# A nanobody against the helix and loops of SpoVG

The target was a SpoVG family septation protein from an Omnitrophica bacterium. The binding site ran along its C-terminal helix and took in a neighbouring loop and strand, plus the N-terminal segment.

Target sequence: MMKENNGLEVLKIHRLNGESNLKAFADVAFAGMFLVKGLKVVEGKNGLFVGMPGRVDKEGKWHNIAYPLTKEFKALLTDIVLSAYESE

Starting nanobody: QVQLQESGGGLVQAGGSLRLSCAASGSTSNINGMGWYRQAPGKQRELVAHSLRTGITYYADSVKGRFTISRDNAKNTVYLQMNSLKPEDTAVYYCNARPIYSDGGTKTYWGQGTQVTVSS

The predicted pose of the binder on its target:
């Protein structure tokens, strides 16, 4: 049985040319109606992962400002972003 | 630690159909995403279709309505049914698989590719 994409579309992958673990930023549209910019493609110990956009508070602590509420949606978002990153 | 074997490529006339298969072996218990990319001579590799273990799928716009991805999770095998083939679908098709690890990371494993050639 075939299912549609859940309204997710990667609008832009901005690849970084450095040697750091941060490899790219991604901008993702949700349902064609909401845009989240600055998701991160990061090389970690067990391969690539997708980091959420966020900010640092005055105590130096990181806080995500947009993120999936379920494990299933996190897996879908990660896979779509990495699929776009690996299209070259 | 994941090995992928594609099959089903070949030569077909425009308007025809092919079905690709890709079986994963090795450390397969945590594979979540599996799918297909293609690369034509002189072009960048592009996504064709991807499927999550839950059955969620997504497609490149250029193949929507013509190609169907499916998978058999018990066999760790993904399929691509390609209908209404056009000469511009000619490419090497690569299978991939993405296991997900406990820290949320994933490594992408690739097959060797299978040639699809669509003649006019």
């Amino acid at each position: 049985m075939m299912k549609e994409n859940n309204g997710l579309e990667v609008l832009k992958i901005h690849r970084l040319n450095g040697e750091s673990n941060l490899k790219a930023f991604a901008d993702v549209a949700f349902a064609g109606m909401f845009l989240v910019k600055g998701l991160k493609v990061v090389e970690g110990k067990n391969g690539l992962f997708v980091g959420m956009p966020g900010r640092v508070d005055k105590e130096g602590k990181w806080h995500n400002i947009a993120y999936p509420l379920t494990k299933e949606f996190k897996a879908l978002l990660t896979d779509i972003v990495l699929s776009a990153y690996e299209s070259e | 630690q994941v090995q992928l074997q594609e099959s089903g490529g070949g030569l077909v006339q425009a308007g025809g159909s092919l079905r690709l298969s890709c079986a994963a072996s090795g450390s397969t218990s945590n594979i979540n995403g599996m799918g297909w990319y293609r690369q034509a001579p002189g072009k960048q590799r592009e996504l064709v279709a991807h499927s999550l273990r839950t059955g969620i799928t997504y497609y490149a716009d250029s193949v929507k309505g013509r190609f169907t991805i499916s998978r058999d999770n018990a066999k760790n095998t993904v399929y691509l049914q390609m209908n209404s083939l056009k000469p511009e679908d000619t490419a090497v098709y690569y299978c991939n698989a993405r296991p997900i690890y406990s820290d949320g990371g994933t490594k992408t494993y690739w097959g060797q590719g299978t040639q699809v050639t669509v003649s006019s």

All structures and binding outcomes here were computed, not measured. Residues are numbered sequentially along each chain, without an antibody numbering scheme. Every substitution was made in the nanobody, on the best design so far.

## CDR2 and the helix

The first design was Y58Q/Y59R/G104P. The binder's Tyr58 had packed against the target's Asn5, Leu76, Asp79 and Ile80 and hydrogen-bonded to Asp79 and Ser83. Tyr59 had only brushed the target's Met2, and Gly104 its Leu48 and Phe49. The combination was a large predicted loss for binding. No reliable pose emerged; removing the well-connected tyrosine ring was a plausible cause, though not an isolated one.

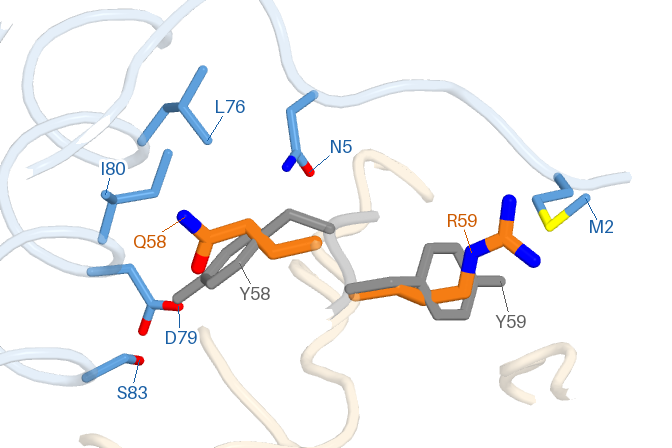
Y58Q/Y59R overlaid on the earlier pose near target Met2, Asn5 and Asp79, with old side chains gray, new ones orange and target residues blue. Each close-up shows one of several predicted models, with close polar atoms joined by dashes; the text follows the consensus of the predictions, so the two can differ.

L52F replaced a leucine resting on the target's Ala75, Leu76 and Asp79. Relative to the starting design, it made the predicted interaction weaker. The placement became uncertain, perhaps because a phenyl ring was too bulky against the helix.

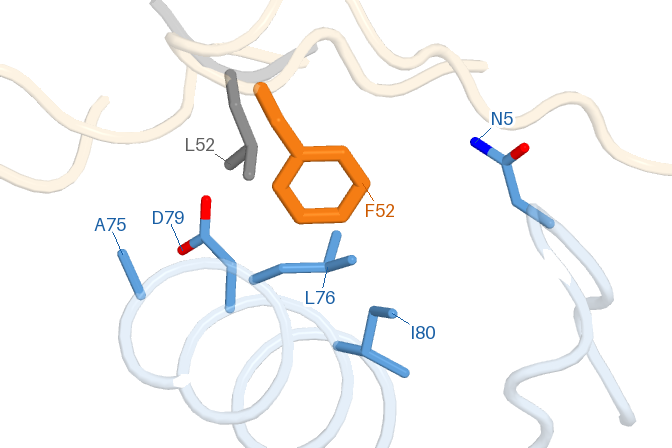
L52F beside target Ala75, Leu76 and Asp79.

L52I/Y58F/Y101F changed both of those helix contacts, along with Tyr101, which lay against the target's Asn46. This binder was predicted to be far looser and had no dependable pose. Phenylalanine lacks the hydroxyl behind Tyr58's hydrogen bonds, which may have contributed.

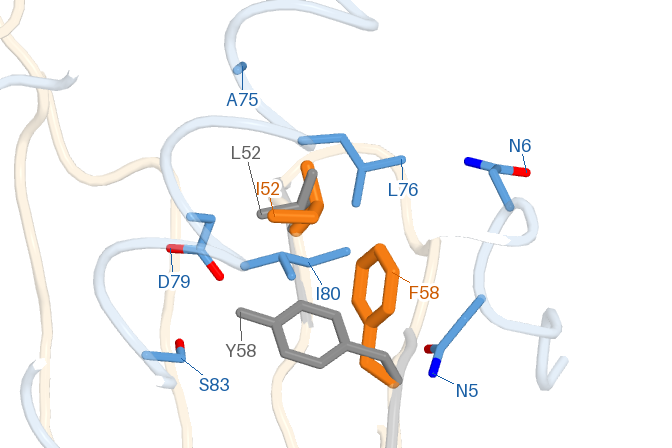
L52I/Y58F overlaid on the earlier pose near target Leu76, Asp79 and Ser83.

## CDR3 along the loop and helix

Y101F/D103N altered two residues touching the target's Asn46, with Asp103 also hydrogen-bonding to it. With both present, the modelled hold loosened. The pose was unresolved, so the missing hydroxyl and the missing charge both remained suspects.

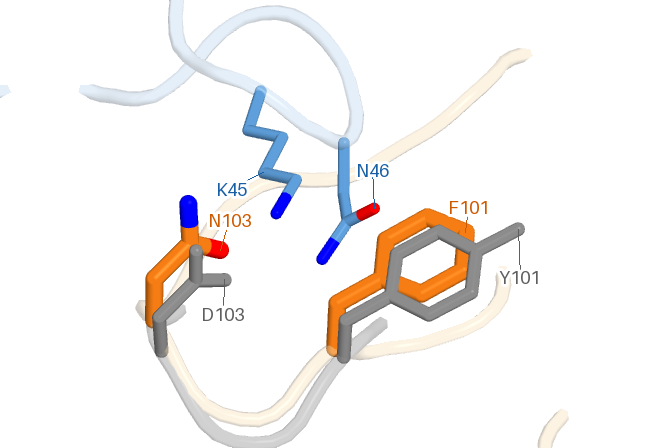
Y101F/D103N near target Lys45 and Asn46.

L52F/R98H/T108N paired the change at Leu52 with two in CDR3. Arg98 had formed salt bridges with the target's Asp79 and Glu86, packed on Leu82 and hydrogen-bonded to Ser83, while Thr108 had hydrogen-bonded to Glu86. The outcome was a large loss of predicted binding, without a trustworthy pose. Histidine, shorter and mostly neutral, probably could not bridge the acids, though L52F had already scored poorly alone.

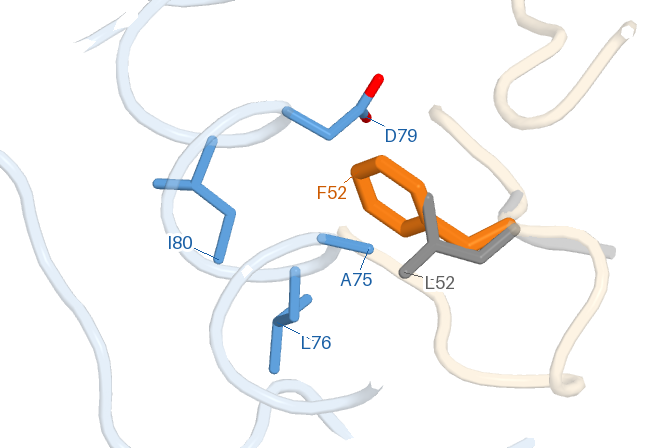
L52F from this design, overlaid on the earlier pose near target Ala75, Leu76 and Asp79.

D103E lengthened the acid that hydrogen-bonded to the target's Asn46. It was a large predicted loss, and no convincing pose was found. Since the charge was unchanged, the position seemed sensitive to side-chain geometry.

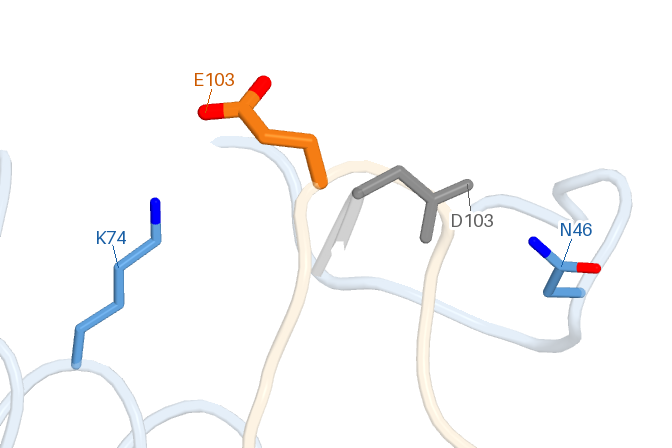
D103E with target Asn46 and Lys74.

## CDR1, CDR2 and the helix face

L52P/Y59G removed the leucine on the helix and the tyrosine grazing the target's Met2. The predicted interaction was neither stronger nor weaker, and the starting design stayed. Pro52 touched only the target's Leu76, Gly59 made no lasting contact, and the binder's Tyr37 lost its side-chain contacts with target Ser83. New hydrogen bonds, from binder Asn32 to target Ala75 and from Gly33's backbone to target Asp79, may have compensated.

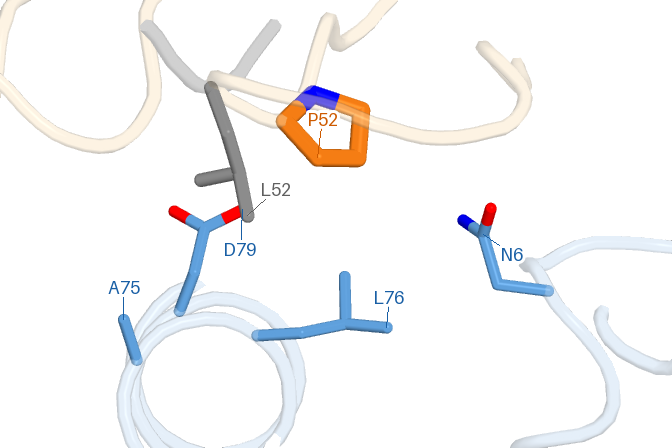
L52P beside target Ala75, Leu76 and Asp79.

H50G/Y59W/G104I changed His50, which hydrogen-bonded to the target's Asp79, and the lightly engaged Tyr59 and Gly104. The binder was expected to be much looser, and its pose was unclear. Losing the histidine's bond or crowding CDR3 with isoleucine could each have been responsible.

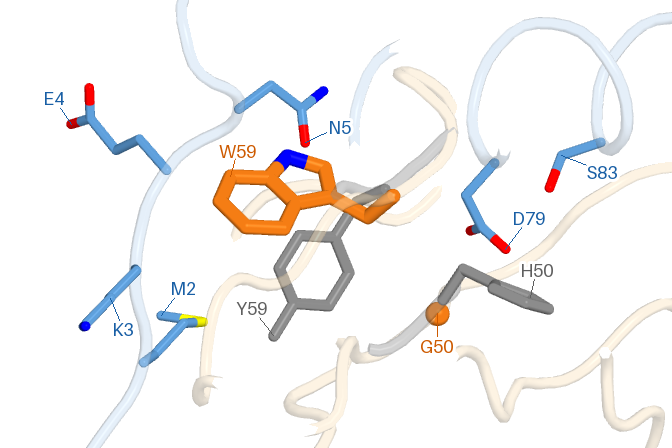
H50G/Y59W overlaid on the earlier pose near target Met2, Asn5 and Asp79.

N32Q/Y58H/D103S replaced Asn32, which skimmed the target's Ala75, together with Tyr58 on the helix and Asp103 at the loop. With these in place, the predicted hold loosened sharply. No pose was credible, possibly because two separate anchors had been disturbed at once.

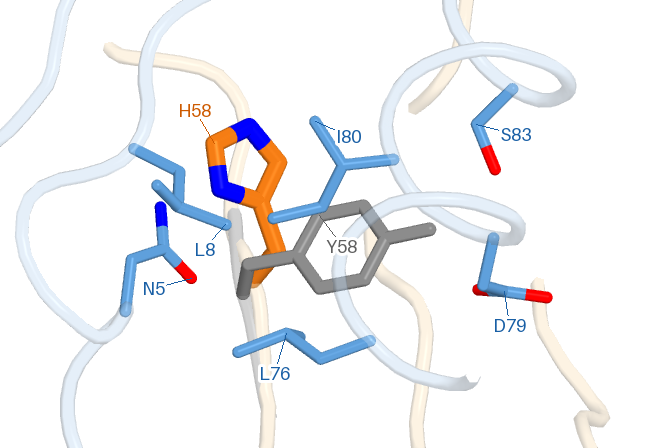
Y58H overlaid on the earlier pose near target Leu76, Asp79 and Ser83.

## The strand and the N-terminal segment

In G33A/Y59W/T106H, Gly33 had barely reached the target's Asp79, Tyr59 had grazed Met2, and Thr106 had paired its backbone with the target's Asn46 and Leu48. The outcome was a large gain in predicted binding, making this the best design so far.

His106 kept the backbone pairing with target Leu48, added a hydrogen bond to that backbone and packed on target Thr78 and Leu82, apparently linking strand and helix. Trp59 packed on target Asn5 and bonded to it through its backbone, while Thr57's backbone bonded to target Asn6. Ala33 remained marginal. Both newly engaged patches may have helped.

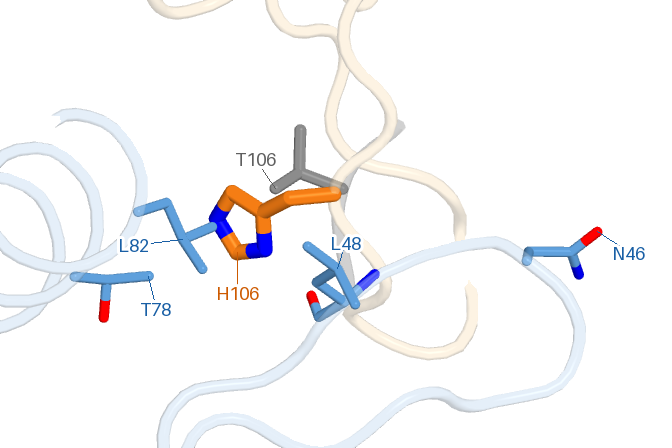
T106H among target Asn46, Leu48, Thr78 and Leu82.

T54S/P99V changed two residues that had no persistent target contact in that design. It was a predicted gain and was carried forward. Neither new residue made steady contact either. The binder's Tyr58 picked up packing on target Asn5, but its Asp61 approached the like-charged target Glu4, so the contacts did not clearly explain the result.

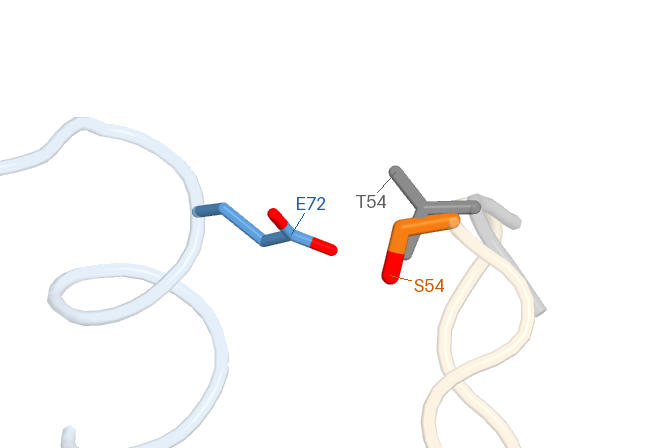
T54S near target Glu72.

Y58F/H106L removed the tyrosine hydroxyl facing the target's Asp79 and Ser83, and the histidine lying by its Leu48, Thr78 and Leu82. Relative to the best design so far, the predicted interaction was far weaker, with no reliable pose. Both replacements could still pack, suggesting that polar groups mattered at one or both sites.

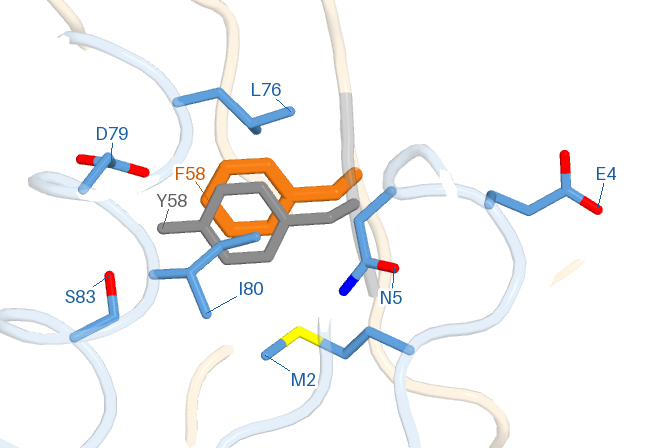
Y58F near target Asn5, Asp79 and Ser83.

I56L/T108D changed Ile56, on the target's Leu76, and Thr108, hydrogen-bonded to its Glu86. The binder was predicted to be much looser and could not be placed with confidence. An aspartate beside Glu86 would likely be repelled, although I56L may have shared the blame.

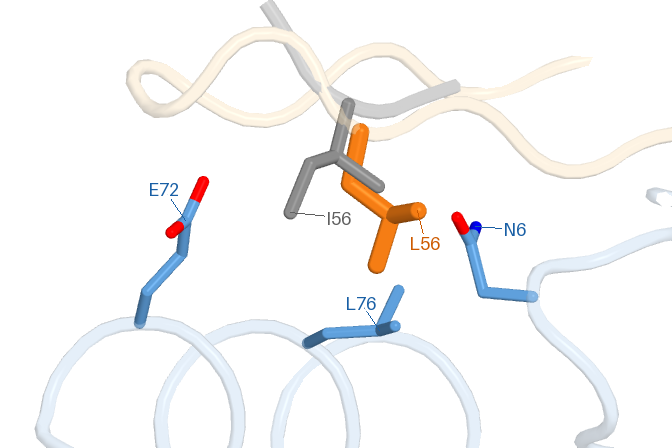
I56L overlaid on the earlier pose near target Glu72 and Leu76.

S54N/W59Y/H106T changed the unengaged Ser54 and reverted Trp59, bonded to the target's Asn5, and His106, between strand and helix. The modelled hold loosened. Asn54 grazed the target's Lys3 and Glu72, and Tyr59 only its Met2. Thr106 bonded to the target's Asn46 and Leu48 and touched Leu82, but missed Thr78. Contacts from binder Thr57 to target Asn6 and binder Lys64 to target Glu4 also vanished, consistent with the reverted pair having supported the interface.

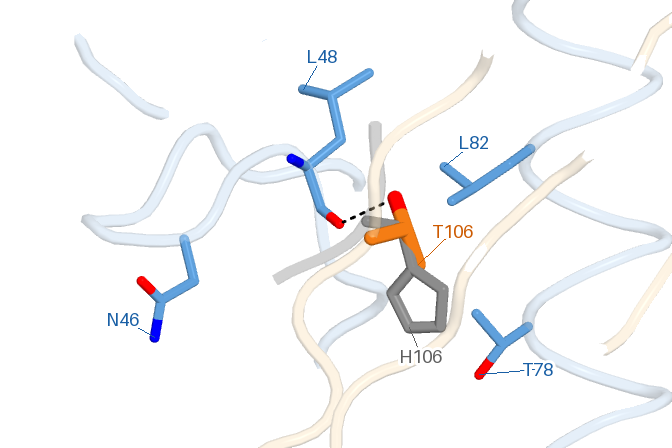
H106T among target Asn46, Leu48, Thr78 and Leu82.

## The rim of the interface

K107Y replaced a lysine lying against the target's Asn46 and Gly47. The outcome was a loss of predicted binding. Tyr107 found no stable contact, and the binder's Lys64 left target Glu4. A flexible chain probably followed this loop better than a rigid ring.

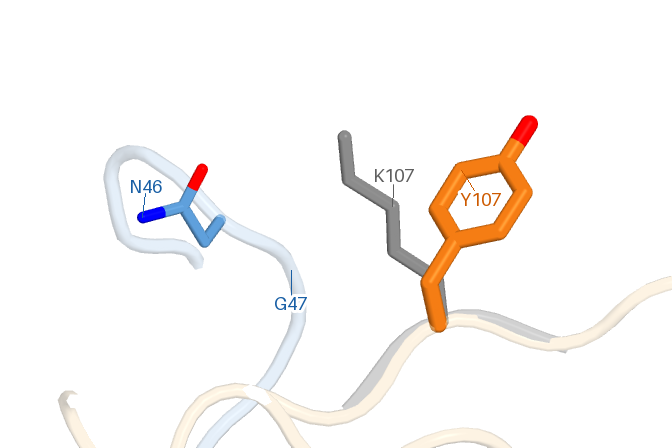
K107Y near target Asn46 and Gly47.

T108S trimmed a methyl group from the threonine that packed on and hydrogen-bonded to the target's Glu86. It was a predicted gain and became the best design so far. Ser108 kept the bond without the packing, and binder Asp61 came near the like-charged target Glu9. A smaller side chain may have positioned its hydroxyl more easily, though the contacts did not show why binding should improve.

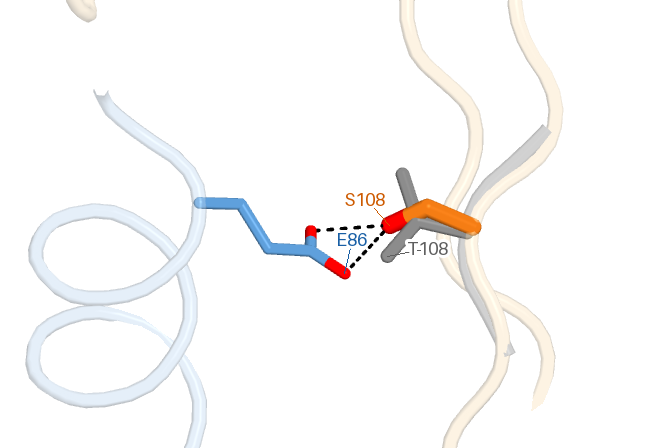
T108S beside target Glu86.

T57Y/Y58L/D103S changed Thr57, backbone-bonded to the target's Asn6, along with Tyr58 on the helix and Asp103 at the loop. The predicted interaction was far weaker. Tyr57 packed on target Lys3, Leu58 kept some packing but no hydrogen bonds, and Ser103 only skimmed target Asn46 and Phe49. Bonds from binder Tyr37 to target Ser83 and Trp59 to target Asn5 disappeared too, suggesting a broad loss of polar anchoring.

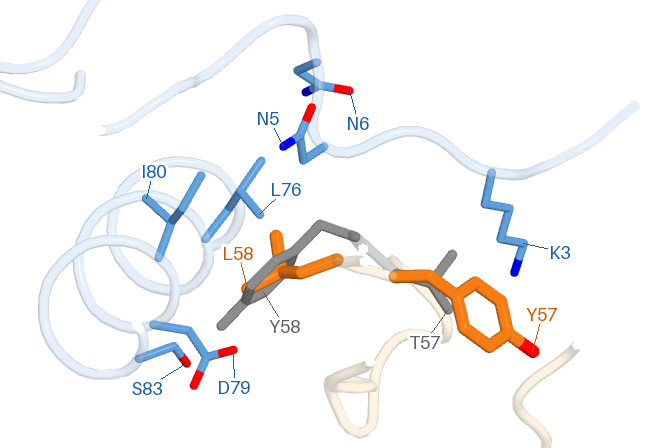
T57Y/Y58L near target Lys3, Asn6, Asp79 and Ser83.

W59Q/D103Y replaced the residues contacting the target's Asn5 and Asn46, respectively. This binder was expected to be far looser. Gln59 held no steady contact and Tyr103 merely brushed target Phe49. Binder Thr57 shifted from target Asn6 to Lys3, and Lys64 lost its salt bridge to target Glu4. Both flanks of the site appeared to have weakened.

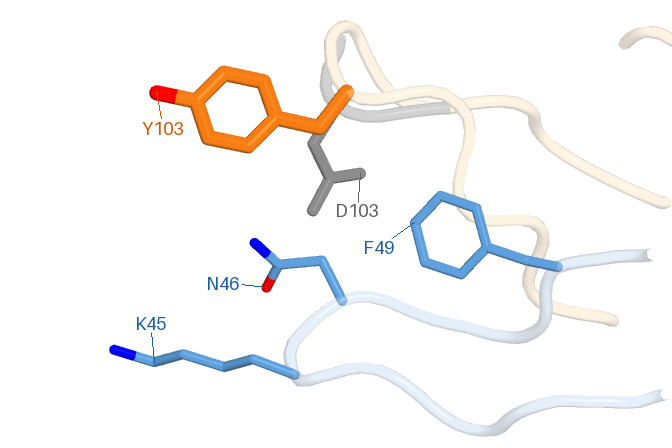
D103Y near target Lys45, Asn46 and Phe49.

## The whole interface

The best design overall carried G33A/T54S/Y59W/P99V/T106H/T108S. It had a confidently modelled interface and was predicted to bind far better than the start.

Final sequence: QVQLQESGGGLVQAGGSLRLSCAASGSTSNINAMGWYRQAPGKQRELVAHSLRSGITYWADSVKGRFTISRDNAKNTVYLQMNSLKPEDTAVYYCNARVIYSDGGHKSYWGQGTQVTVSS

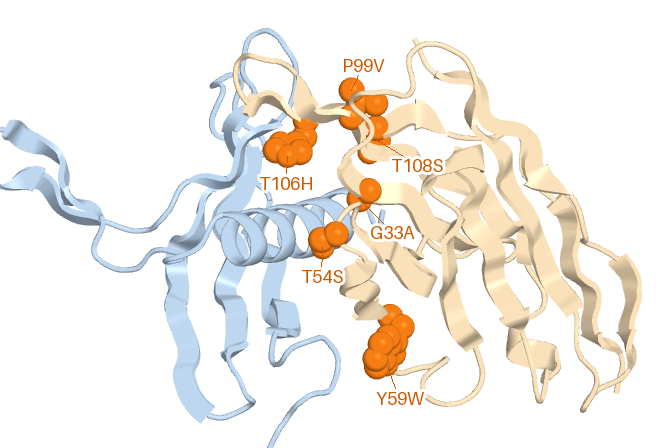
The final complex, with the target pale blue, the binder pale orange and side chains that differ from the start as orange spheres.

The predictions favored hydrogen-bond donors and positive charge along the target's acidic helix. Binder His50, Tyr58 and Arg98 converged on target Asp79, with Arg98 also reaching Glu86, while framework residues Tyr37, Gln44, Arg45, Leu47 and Trp110 covered the target's end from Ser83 to Glu88. Every design replacing Tyr58 fared much worse, though always with other substitutions. Binder position 52 suited a compact nonpolar side chain, and 108 a small hydroxyl.

At the target's loop and strand, the models preferred binder Asp103 and Lys107, with His106 spanning target Leu48 and the helix. At its N-terminal segment they preferred Trp59 against target Asn5, although His106 and Trp59 were never tested alone. The predictions argued against an aromatic ring at 52 or 107 and against even lengthening Asp103, and, less directly, against stripping Tyr58's hydroxyl or placing an acid beside the target's Glu86.